Designing an antibody against a crab fatty acid-binding protein

The target is a fatty acid-binding protein-like sequence from Eubrachyura, a group of crabs, and the binder is an antibody Fv with heavy and light chains. All structures and binding effects described here are predicted by computer, and none has been measured.

Target sequence: MVQFNGTYKLEKNENLDAFLSKMDVGFMKRKMAGSVKPSVVIEVEGDKWKLVTHTPASTITWDFTLGTEVTLPTNEGREVKAVFTLEGNKLIQRSLTGKEAEVDNVREFTDDAFIMHLTHKESGLKCTRTFKRT

Starting antibody: VH: QVKLVESGGGVVQPGRSLRLSCEASGFTISKNNIHWVRQAPGKGLEWVAVIDVNGDNKYYADSVKGRFTISRDNSKNTVFMQMDSLRAEDTAVYYCHRFTIHNTGWEHYWGQGTLVTVSS VL: DIQMTQSPSTLSASVGDRVTITCRASQFGIFLFAWYQQKPGKAPKLLIYKASTLKSGVPSRFSGSGSETHFTLTISSLQPDDVATYYCQEPDLAQFTFGQGTKVEIK

Folding the sequences together gives this model.
């Protein structure tokens, strides 16, 4: 059984700039996104999850229950409606609204990391973000 | 109750240094980003610097980069800003500021501010 | 750099007037958005977050709207207590950007 709880820090991005450009993020904001190293604190109790994302500008807390629709704030200052499911070691985010709905978002966990796999559904463009346990 | 208290302001000559402190209570700075924001007399708000959780990232406005250094001491629940090579245009009230976002609401806190006057 | 441009810089109106302040972001993409009110000698107070959500305790005559790069703050019926300077704010991933402020006065 993979342990989900812990603190994870961004180690590397693959194809983030091109992916954010596909998502209509402006150049200066894409440059900033490529340079910051956010951390994520994860706490899981049964089906209840808490993800706390620390960026330099802000701390964003997500509280959700697997299988239950929730409205969440994004780093881009929008709100997204999403449902989360867990399939083995993969936390699957199904976003229902906005540009986020154009993206498959899967967080794949191992004992020492999770990898965020992002795929823009229509174009097939992929991005990965690797977070290492600290 | 969440509270932020700034201290360390004063009157100094150009080229001198000051160190500001922002002491937090009611929350733990090690789990929060803390910003400094300043306001020159009769002027608008200007963001100055931020330190993230654990101090891994520090960012500065271009106007202070290379002269100001943000830091923290988690054991004292305090954030500092060392201000070197002060200029007249650094004259301002300096606020520390905490800002958090949750899917049930936003929380923001400002200190009362501390005045820095740089004049010959 | 990402910049927030407010207009007007100063606004003078009568009690009861509808007042509108605009704020434009220089960069498309990231829209974490708030309006603050500041009275002389006081720290800023959050009025509106997420572009249109009123902070608890803020009078209903205040409203916010907008998206992308264009945002407005409206006071439907200006009151004496609303004399203040108003700032828009957009945090990025590493920094906050404030508008230059709009001073609201009563004629």
């Amino acid at each position: 059984m993979v342990q989900f709880n812990g603190t994870y820090k961004l180690e590397k991005n693959e194809n983030l700039d091109a992916f954010l450009s596909k998502m209509d993020v402006g150049f200066m904001k894409r440059k900033m996104a490529g340079s910051v190293k956010p951390s994520v604190v994860i706490e899981v109790e049964g089906d209840k999850w808490k993800l706390v994302t620390h960026t330099p500008a802000s701390t964003i807390t997500w509280d959700f229950t697997l299988g239950t629709e929730v409205t969440l704030p994004t780093n881009e200052g929008r709100e997204v409606k999403a449902v989360f499911t867990l399939e083995g070691n993969k936390l699957i985010q199904r976003s229902l609204t906005g540009k986020e709905a154009e993206v498959d978002n899967v967080r794949e966990f191992t004992d020492d990391a999770f990898i965020m796999h992002l795929t823009h559904k229509e174009s097939g463009l992929k991005c990965t973000r690797t977070f290492k346990r600290t | 109750q969440v509270k932020l208290v700034e201290s360390g302001g004063g009157v100094v000559q150009p080229g001198r240094s000051l160190r500001l402190s922002c002491e937090a209570s009611g929350f733990t700075i090690s789990k929060n980003n803390i910003h400094w924001v300043r306001q020159a007399p009769g002027k608008g708000l200007e963001w100055v610097a931020v330190i993230d959780v654990n101090g891994d990232n520090k960012y500065y406005a271009d106007s202070v980069k290379g002269r100001f250094t943000i830091s923290r001491d988690n054991s004292k629940n305090t954030v500092f800003m060392q201000m070197d090579s002060l200029r007249a245009e650094d004259t301002a009230v300096y606020y520390c500021h905490r800002f958090t976002i949750h899917n049930t609401g936003w929380e923001h806190y400002w200190g009362q501010g501390t005045l820095v006057t740089v004049s010959s | 750099d990402i910049q927030m441009t407010q207009s007007p810089s100063t606004l003078s109106a009568s009690v009861g007037d509808r007042v509108t302040i605009t704020c434009r972001a220089s960069q498309f993409g990231i829209f974490l958005f708030a309006w603050y009110q500041q009275k002389p000698g006081k720290a800023p107070k959050l009025l509106i977050y997420k572009a249109s959500t009123l902070k608890s305790g803020v009078p209903s005559r205040f409203s916010g709207s907008g998206s992308e790069t264009h945002f407005t703050l409206t006071i439907s019926s200006l009151q004496p207590d609303d004399v203040a300077t108003y700032y828009c704010q957009e945090p990025d991933l590493a920094q906050f950007t404030f508008g230059q402020g709009t001073k609201v006065e009563i004629k």

The site spans a helical stretch around Lys29 and Met32, a turn at Pro56 and Ala57 with its flanking strands, and a segment from Leu72 to Glu79. Numbering runs sequentially along each chain rather than by an antibody scheme. Antibody residues are marked heavy or light, and all others belong to the target. Each variant is compared with the template, the best design so far.

What happens on changing light alanine 94 to glycine? The variant ranks worse. Light Ala94, in CDR-L3, rests against target Met32 and Pro56, whereas glycine only grazes Pro56 and Ala57. Even a methyl group seems useful between these nonpolar residues, and glycine may also loosen the loop.

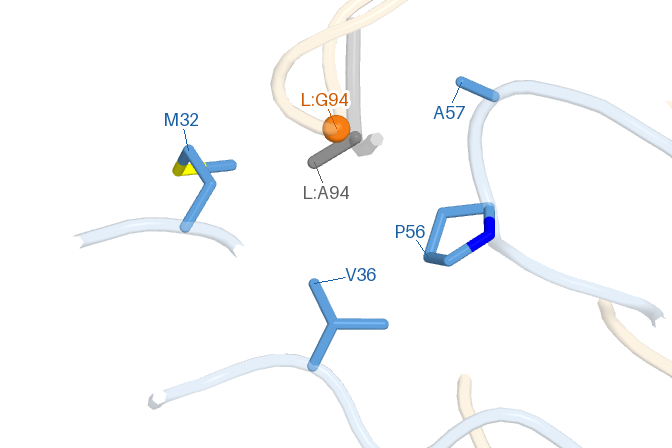
Light alanine 94 to glycine near target Met32, Val36, Pro56 and Ala57, with the old side chain gray, the new one orange and target residues blue. The close-ups each come from a single predicted structure, whose polar contacts are dashed; some don't hold up in repeat predictions, and the text doesn't count them.

How does the design fare with heavy aspartate 56 to glutamine, light glycine 29 to valine and light glutamate 90 to aspartate? It ranks worse. In CDR-H2, heavy Gln56 reduces a salt bridge with target Lys9 to a hydrogen bond. The shorter light Asp90 no longer reaches Lys29, although light Asp92 takes up that pairing, and light Val29 lacks glycine's faint contacts. Weaker charge pairing may contribute, but the mutations cannot be separated.

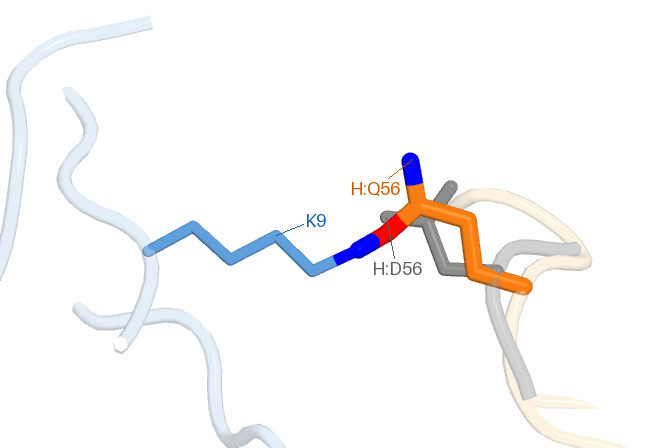
Heavy aspartate 56 to glutamine beside target Lys9.

What about heavy asparagine 103 to threonine, light glutamate 90 to histidine and light phenylalanine 96 to tyrosine? This combination ranks far worse, and its placement on the target is too uncertain to read contacts from. In the template, heavy Asn103 of CDR-H3 hydrogen bonds to the backbone of Thr61 and Asp63, light Glu90 pairs with Lys29, and light Phe96 merely brushes Ala57. Disturbing polar anchors on both chains is a possible cause.

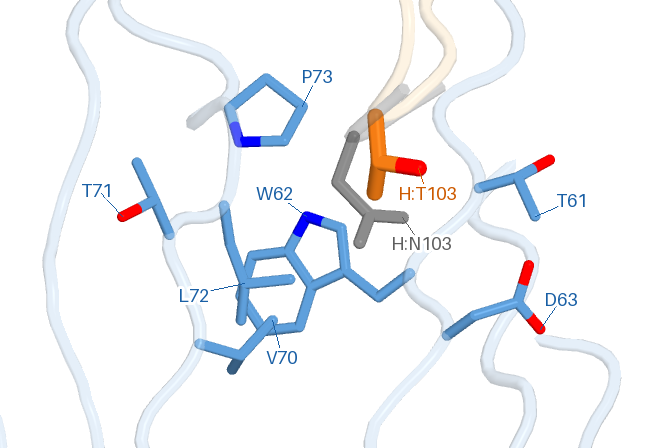
Heavy asparagine 103 to threonine near target Thr61, Asp63 and Leu72, with the variant laid onto the earlier design's pose.

What does heavy asparagine 33 to leucine do? The ranking is worse. This CDR-H1 asparagine hydrogen bonds to the target backbone at Thr55, Pro56 and Ser58. Leucine is similar in size but cannot make those bonds, and lies against His54 instead. Heavy His35 also loses its bond to Ala57, suggesting that the hold on the whole turn is disturbed.

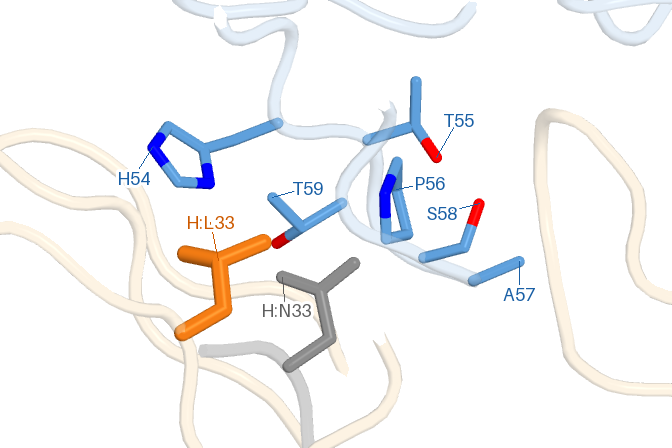
Heavy asparagine 33 to leucine beside target His54 through Thr59.

How do heavy asparagine 57 to glutamate and light alanine 94 to tyrosine perform together? They rank better, and the variant becomes the template. Heavy Asn57 touches just Pro56, while the longer, charged glutamate also reaches Val36 and Lys37, bonds to the Lys37 backbone and pairs with Lys9. Light Tyr94 extends alanine's contacts to Val36, its ring plausibly covering more nonpolar surface. Nearby, heavy Asp52 pairs with Lys9 and light Asp92 with Lys29. Either mutation, or both, may account for the gain.

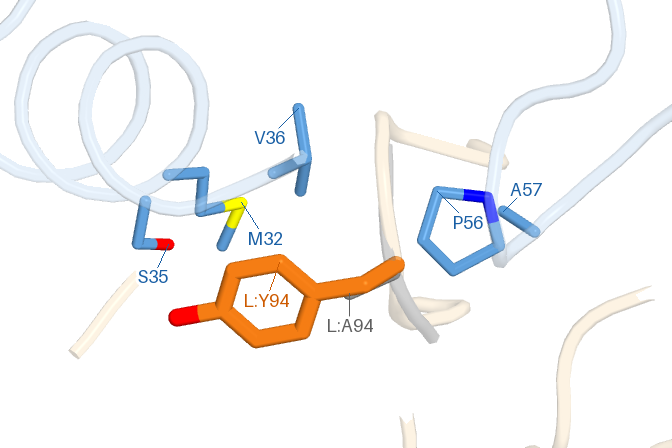
Light alanine 94 to tyrosine among target Met32, Ser35, Val36, Pro56 and Ala57.

What comes of heavy asparagine 33 to methionine with heavy isoleucine 51 to alanine? The ranking is about the same, so the template stays. Heavy Met33 trades hydrogen bonds for packing along His54, Thr55 and Pro56, and heavy Ala51 gives up only a marginal contact with Pro56. New bonds from heavy Lys31 and heavy Thr100 may compensate. The asparagine's bonds are evidently dispensable in some settings.

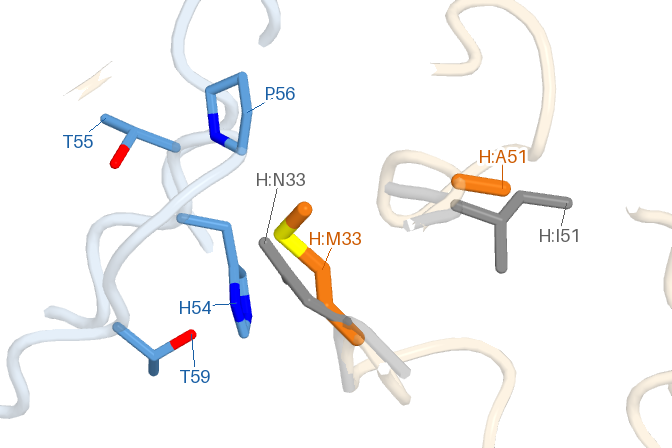
Heavy asparagine 33 to methionine and isoleucine 51 to alanine near target His54, Thr55, Pro56 and Thr59, with the old binder laid onto the new pose.

And heavy asparagine 54 to tyrosine? It leaves the ranking essentially unchanged and is not kept. The CDR-H2 asparagine hardly reaches Lys9, while tyrosine settles against target His54. Heavy Glu57 meanwhile loses its salt bridge with Lys9, which may offset the new ring contact.

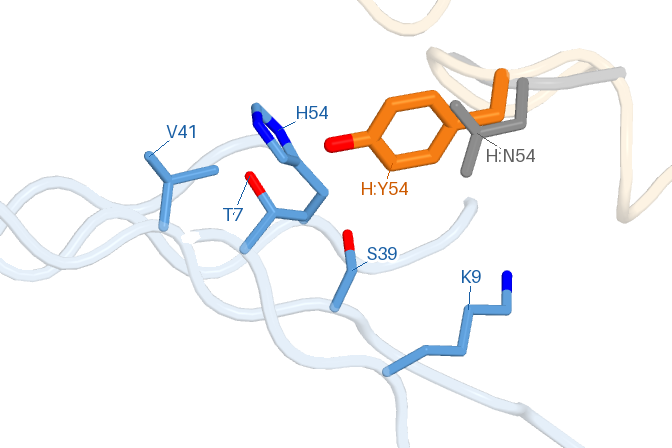
Heavy asparagine 54 to tyrosine near target Lys9, Ser39, Val41 and His54.

Where do heavy asparagine 103 to methionine, light phenylalanine 33 to threonine and light lysine 50 to histidine leave the design? It ranks worse. Heavy Met103 packs against Trp62 and Pro73 but lacks the hydrogen bonds to Thr61 and Asp63. In CDR-L2, the shorter, mostly neutral light His50 touches Gly77 and forfeits the salt bridge with Glu79. Light position 33 makes no lasting contact either way. Added packing seems a poor exchange for these polar links, though no single mutation can be blamed.

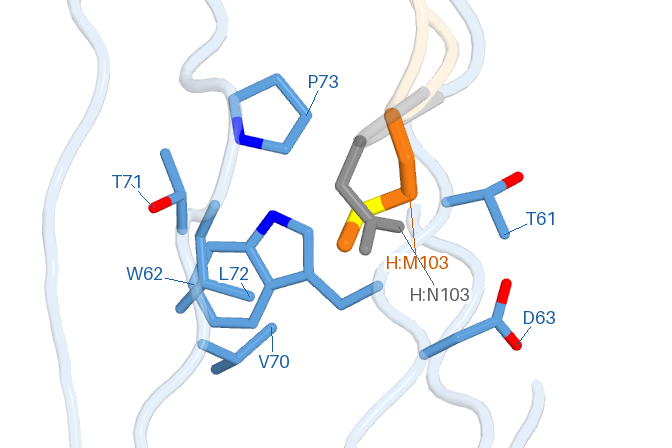
Heavy asparagine 103 to methionine near target Thr61, Trp62, Asp63 and Pro73.

What is the effect of light leucine 93 to tyrosine? The variant ranks better and takes over as the template. Like leucine, this CDR-L3 tyrosine nestles against Met32, Ala33 and Val36 and keeps a backbone bond with Ala57. It gives up contacts with Thr55 and Asn75, but reaches Lys29 and hydrogen bonds to Glu76. A ring with a polar tip appears to suit a nonpolar hollow edged by charges, and here the gain belongs to one mutation.

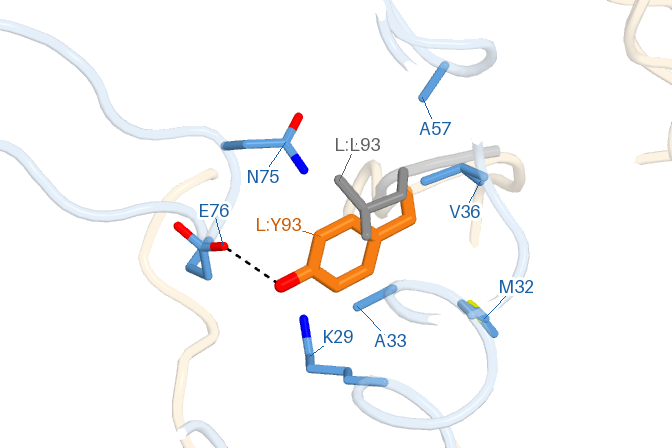
Light leucine 93 to tyrosine among target Lys29, Met32, Ala33, Val36 and Glu76.

What follows from heavy asparagine 33 to leucine, heavy valine 53 to serine and heavy glutamate 57 to methionine? The result ranks far worse, with no reliable binding arrangement predicted. In the template, heavy Asn33 bonds to the turn, heavy Val53 leans on His54, and heavy Glu57 bonds to the Lys37 backbone. Leucine has already ranked worse alone, and altering the other contacts probably compounds the loss.

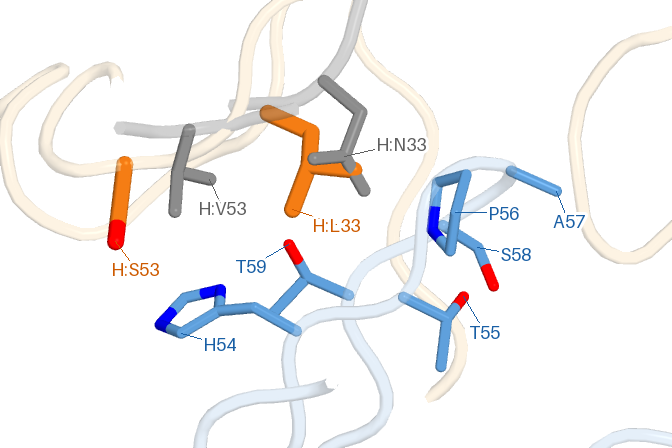
Heavy asparagine 33 to leucine and valine 53 to serine beside target His54 through Thr59.

How about heavy phenylalanine 99 to leucine with light glycine 29 to alanine? The variant ranks level with the template, which is retained. In CDR-H3, heavy Leu99 keeps phenylalanine's contact with Ser58 and adds a backbone bond to Thr59, so a ring seems unnecessary there. Light Ala29 loses only glancing contacts with Lys29 and Glu76.

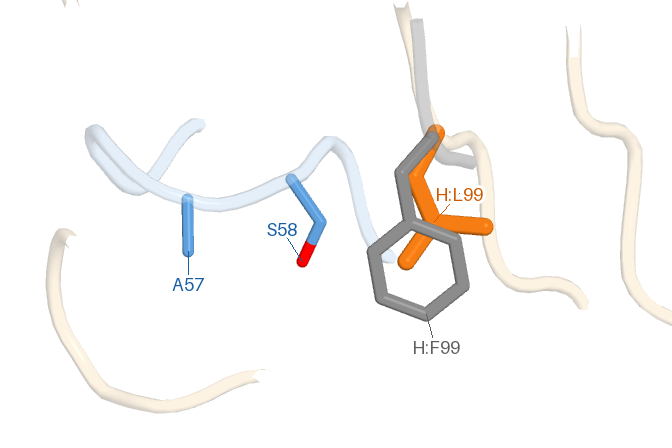
Heavy phenylalanine 99 to leucine beside target Ala57 and Ser58.

What results from heavy isoleucine 101 to valine with light glycine 29 to threonine? Neither better nor worse in rank, this variant is set aside. Heavy Val101 loses Ile60 but retains Pro73 and the backbone bonds with Thr59 and Thr61. Both side chains are beta-branched, which suits such strand-like pairing. Light Thr29, like glycine, only skims the target.

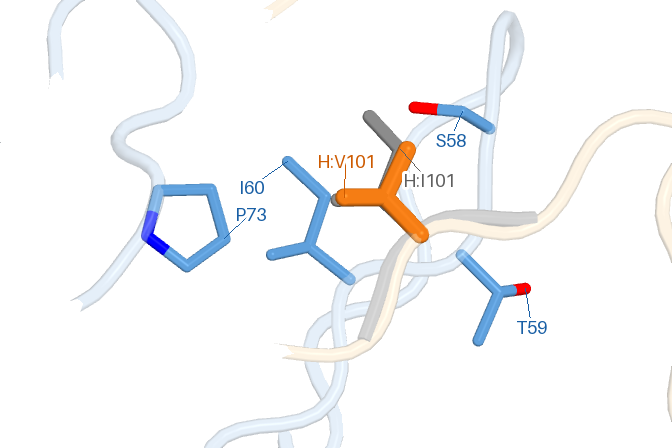
Heavy isoleucine 101 to valine near target Thr59, Ile60 and Pro73.

What if heavy glutamate 57 goes to asparagine, light tyrosine 93 to leucine and light tyrosine 94 to phenylalanine? The variant ranks far worse. Heavy Asn57 scarcely reaches Lys37, and light Leu93 no longer engages Lys29, Val36 or Glu76. Light Phe94 keeps tyrosine's packing partners, so the two reversions are the likelier cause, although the missing hydroxyl is not tested alone.

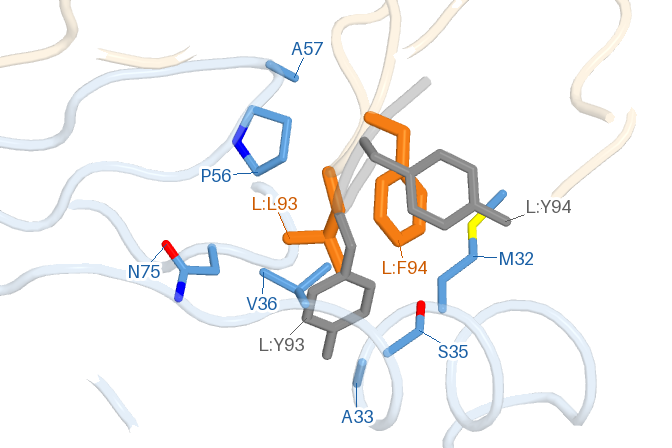
Light tyrosine 93 to leucine and tyrosine 94 to phenylalanine near target Met32, Ala33, Val36 and Pro56.

How does heavy aspartate 52 to glycine fare alongside light tyrosine 93 to lysine? Far worse is how it ranks. Heavy Gly52 cannot keep the salt bridge with Lys9. Light Lys93 loses tyrosine's packing and hydrogen bonds, making only faint contact with Ser35, Pro56 and Ala57. A positive charge probably fits badly in a nonpolar hollow next to Lys29, though glycine may contribute too.

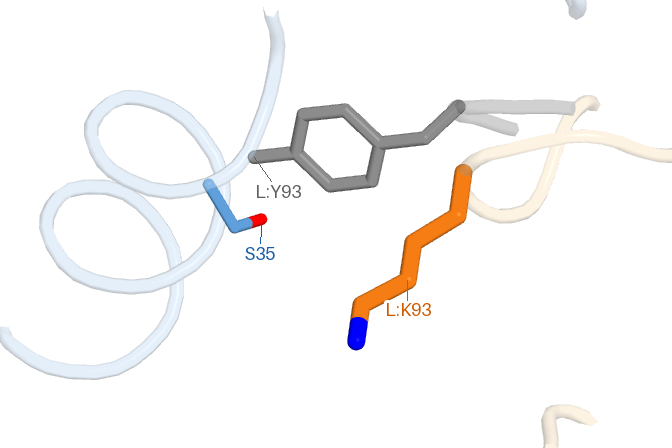
Light tyrosine 93 to lysine near target Ser35, with the old binder laid onto the new pose.

What do heavy phenylalanine 99 to methionine, light tyrosine 93 to asparagine and light tyrosine 94 to phenylalanine bring? Together they rank worse. Light Asn93 bonds to the Lys29 and Ala57 backbones, but its packing shrinks to Met32. Heavy Met99 only grazes Ser58, while light Phe94 again preserves its contacts. An underfilled hollow at light position 93 is a plausible explanation.

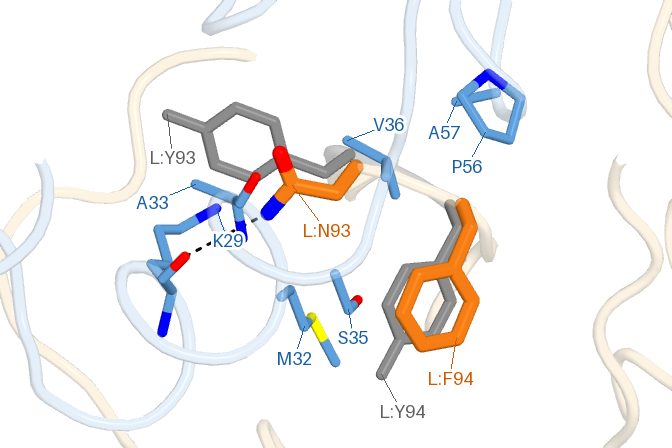
Light tyrosine 93 to asparagine and tyrosine 94 to phenylalanine near target Lys29, Met32, Val36 and Pro56.

What happens with heavy asparagine 33 to glycine, heavy aspartate 52 to serine and light isoleucine 30 to asparagine? The variant ranks better and becomes the template. Heavy Gly33 surrenders the hydrogen bonds to the turn, and heavy Ser52 the salt bridge with Lys9. In CDR-L1, light Asn30 rests against Gly77, which isoleucine only brushes. Elsewhere, heavy Lys31 bonds to Thr59, heavy His102 packs against Asp63 and light Gln27 bonds to the Met28 backbone. Smaller side chains may let the loops settle differently, but the contacts do not clearly explain the gain.

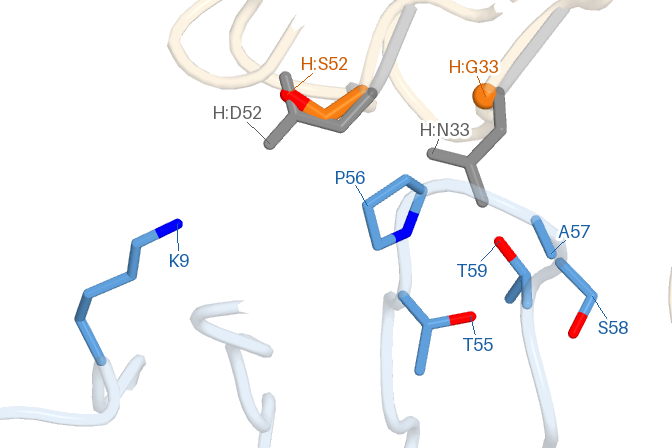
Heavy asparagine 33 to glycine and aspartate 52 to serine near target Lys9 and Thr55 through Thr59.

This template is the best design overall, ranking far better than the start, with a confidently predicted interface. It carries heavy Gly33, Ser52 and Glu57, and light Asn30, Tyr93 and Tyr94.

Final antibody: VH: QVKLVESGGGVVQPGRSLRLSCEASGFTISKNGIHWVRQAPGKGLEWVAVISVNGDEKYYADSVKGRFTISRDNSKNTVFMQMDSLRAEDTAVYYCHRFTIHNTGWEHYWGQGTLVTVSS VL: DIQMTQSPSTLSASVGDRVTITCRASQFGNFLFAWYQQKPGKAPKLLIYKASTLKSGVPSRFSGSGSETHFTLTISSLQPDDVATYYCQEPDYYQFTFGQGTKVEIK

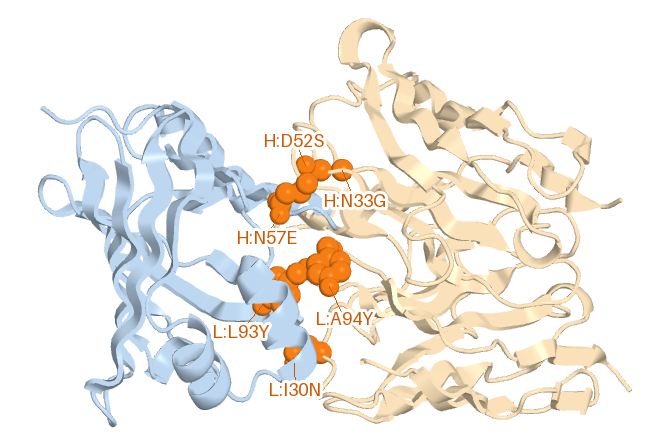
The whole final complex, with the target pale blue, the binder pale orange and side chains that differ from the start as orange spheres.

So what does this target want from a binder? The predictions favor large aromatic side chains over Met32, Ala33, Val36 and Pro56. Tyrosine at light 93, also bonding to Glu76, has the clearest support, while light Tyr94 and heavy Glu57 are supported as a pair. The favored designs keep complementary charges: heavy Asp56 against Lys9, light Glu90 and Asp92 against Lys29, and light Lys50 against Glu79. They also run CDR-H3 along the Thr59 to Asp63 strand, with a beta-branched residue at heavy 101 and asparagine at heavy 103.

The predictions argue against glycine at light 94, leucine at heavy 33, and combinations that replace light Tyr93 or strip several polar anchors at once. Light 29 and heavy 54 tolerate some change, and heavy 99 accepts leucine. Small residues at heavy 33 and 52 are favored in combination with light Asn30, so not every hydrogen bond or salt bridge needs preserving.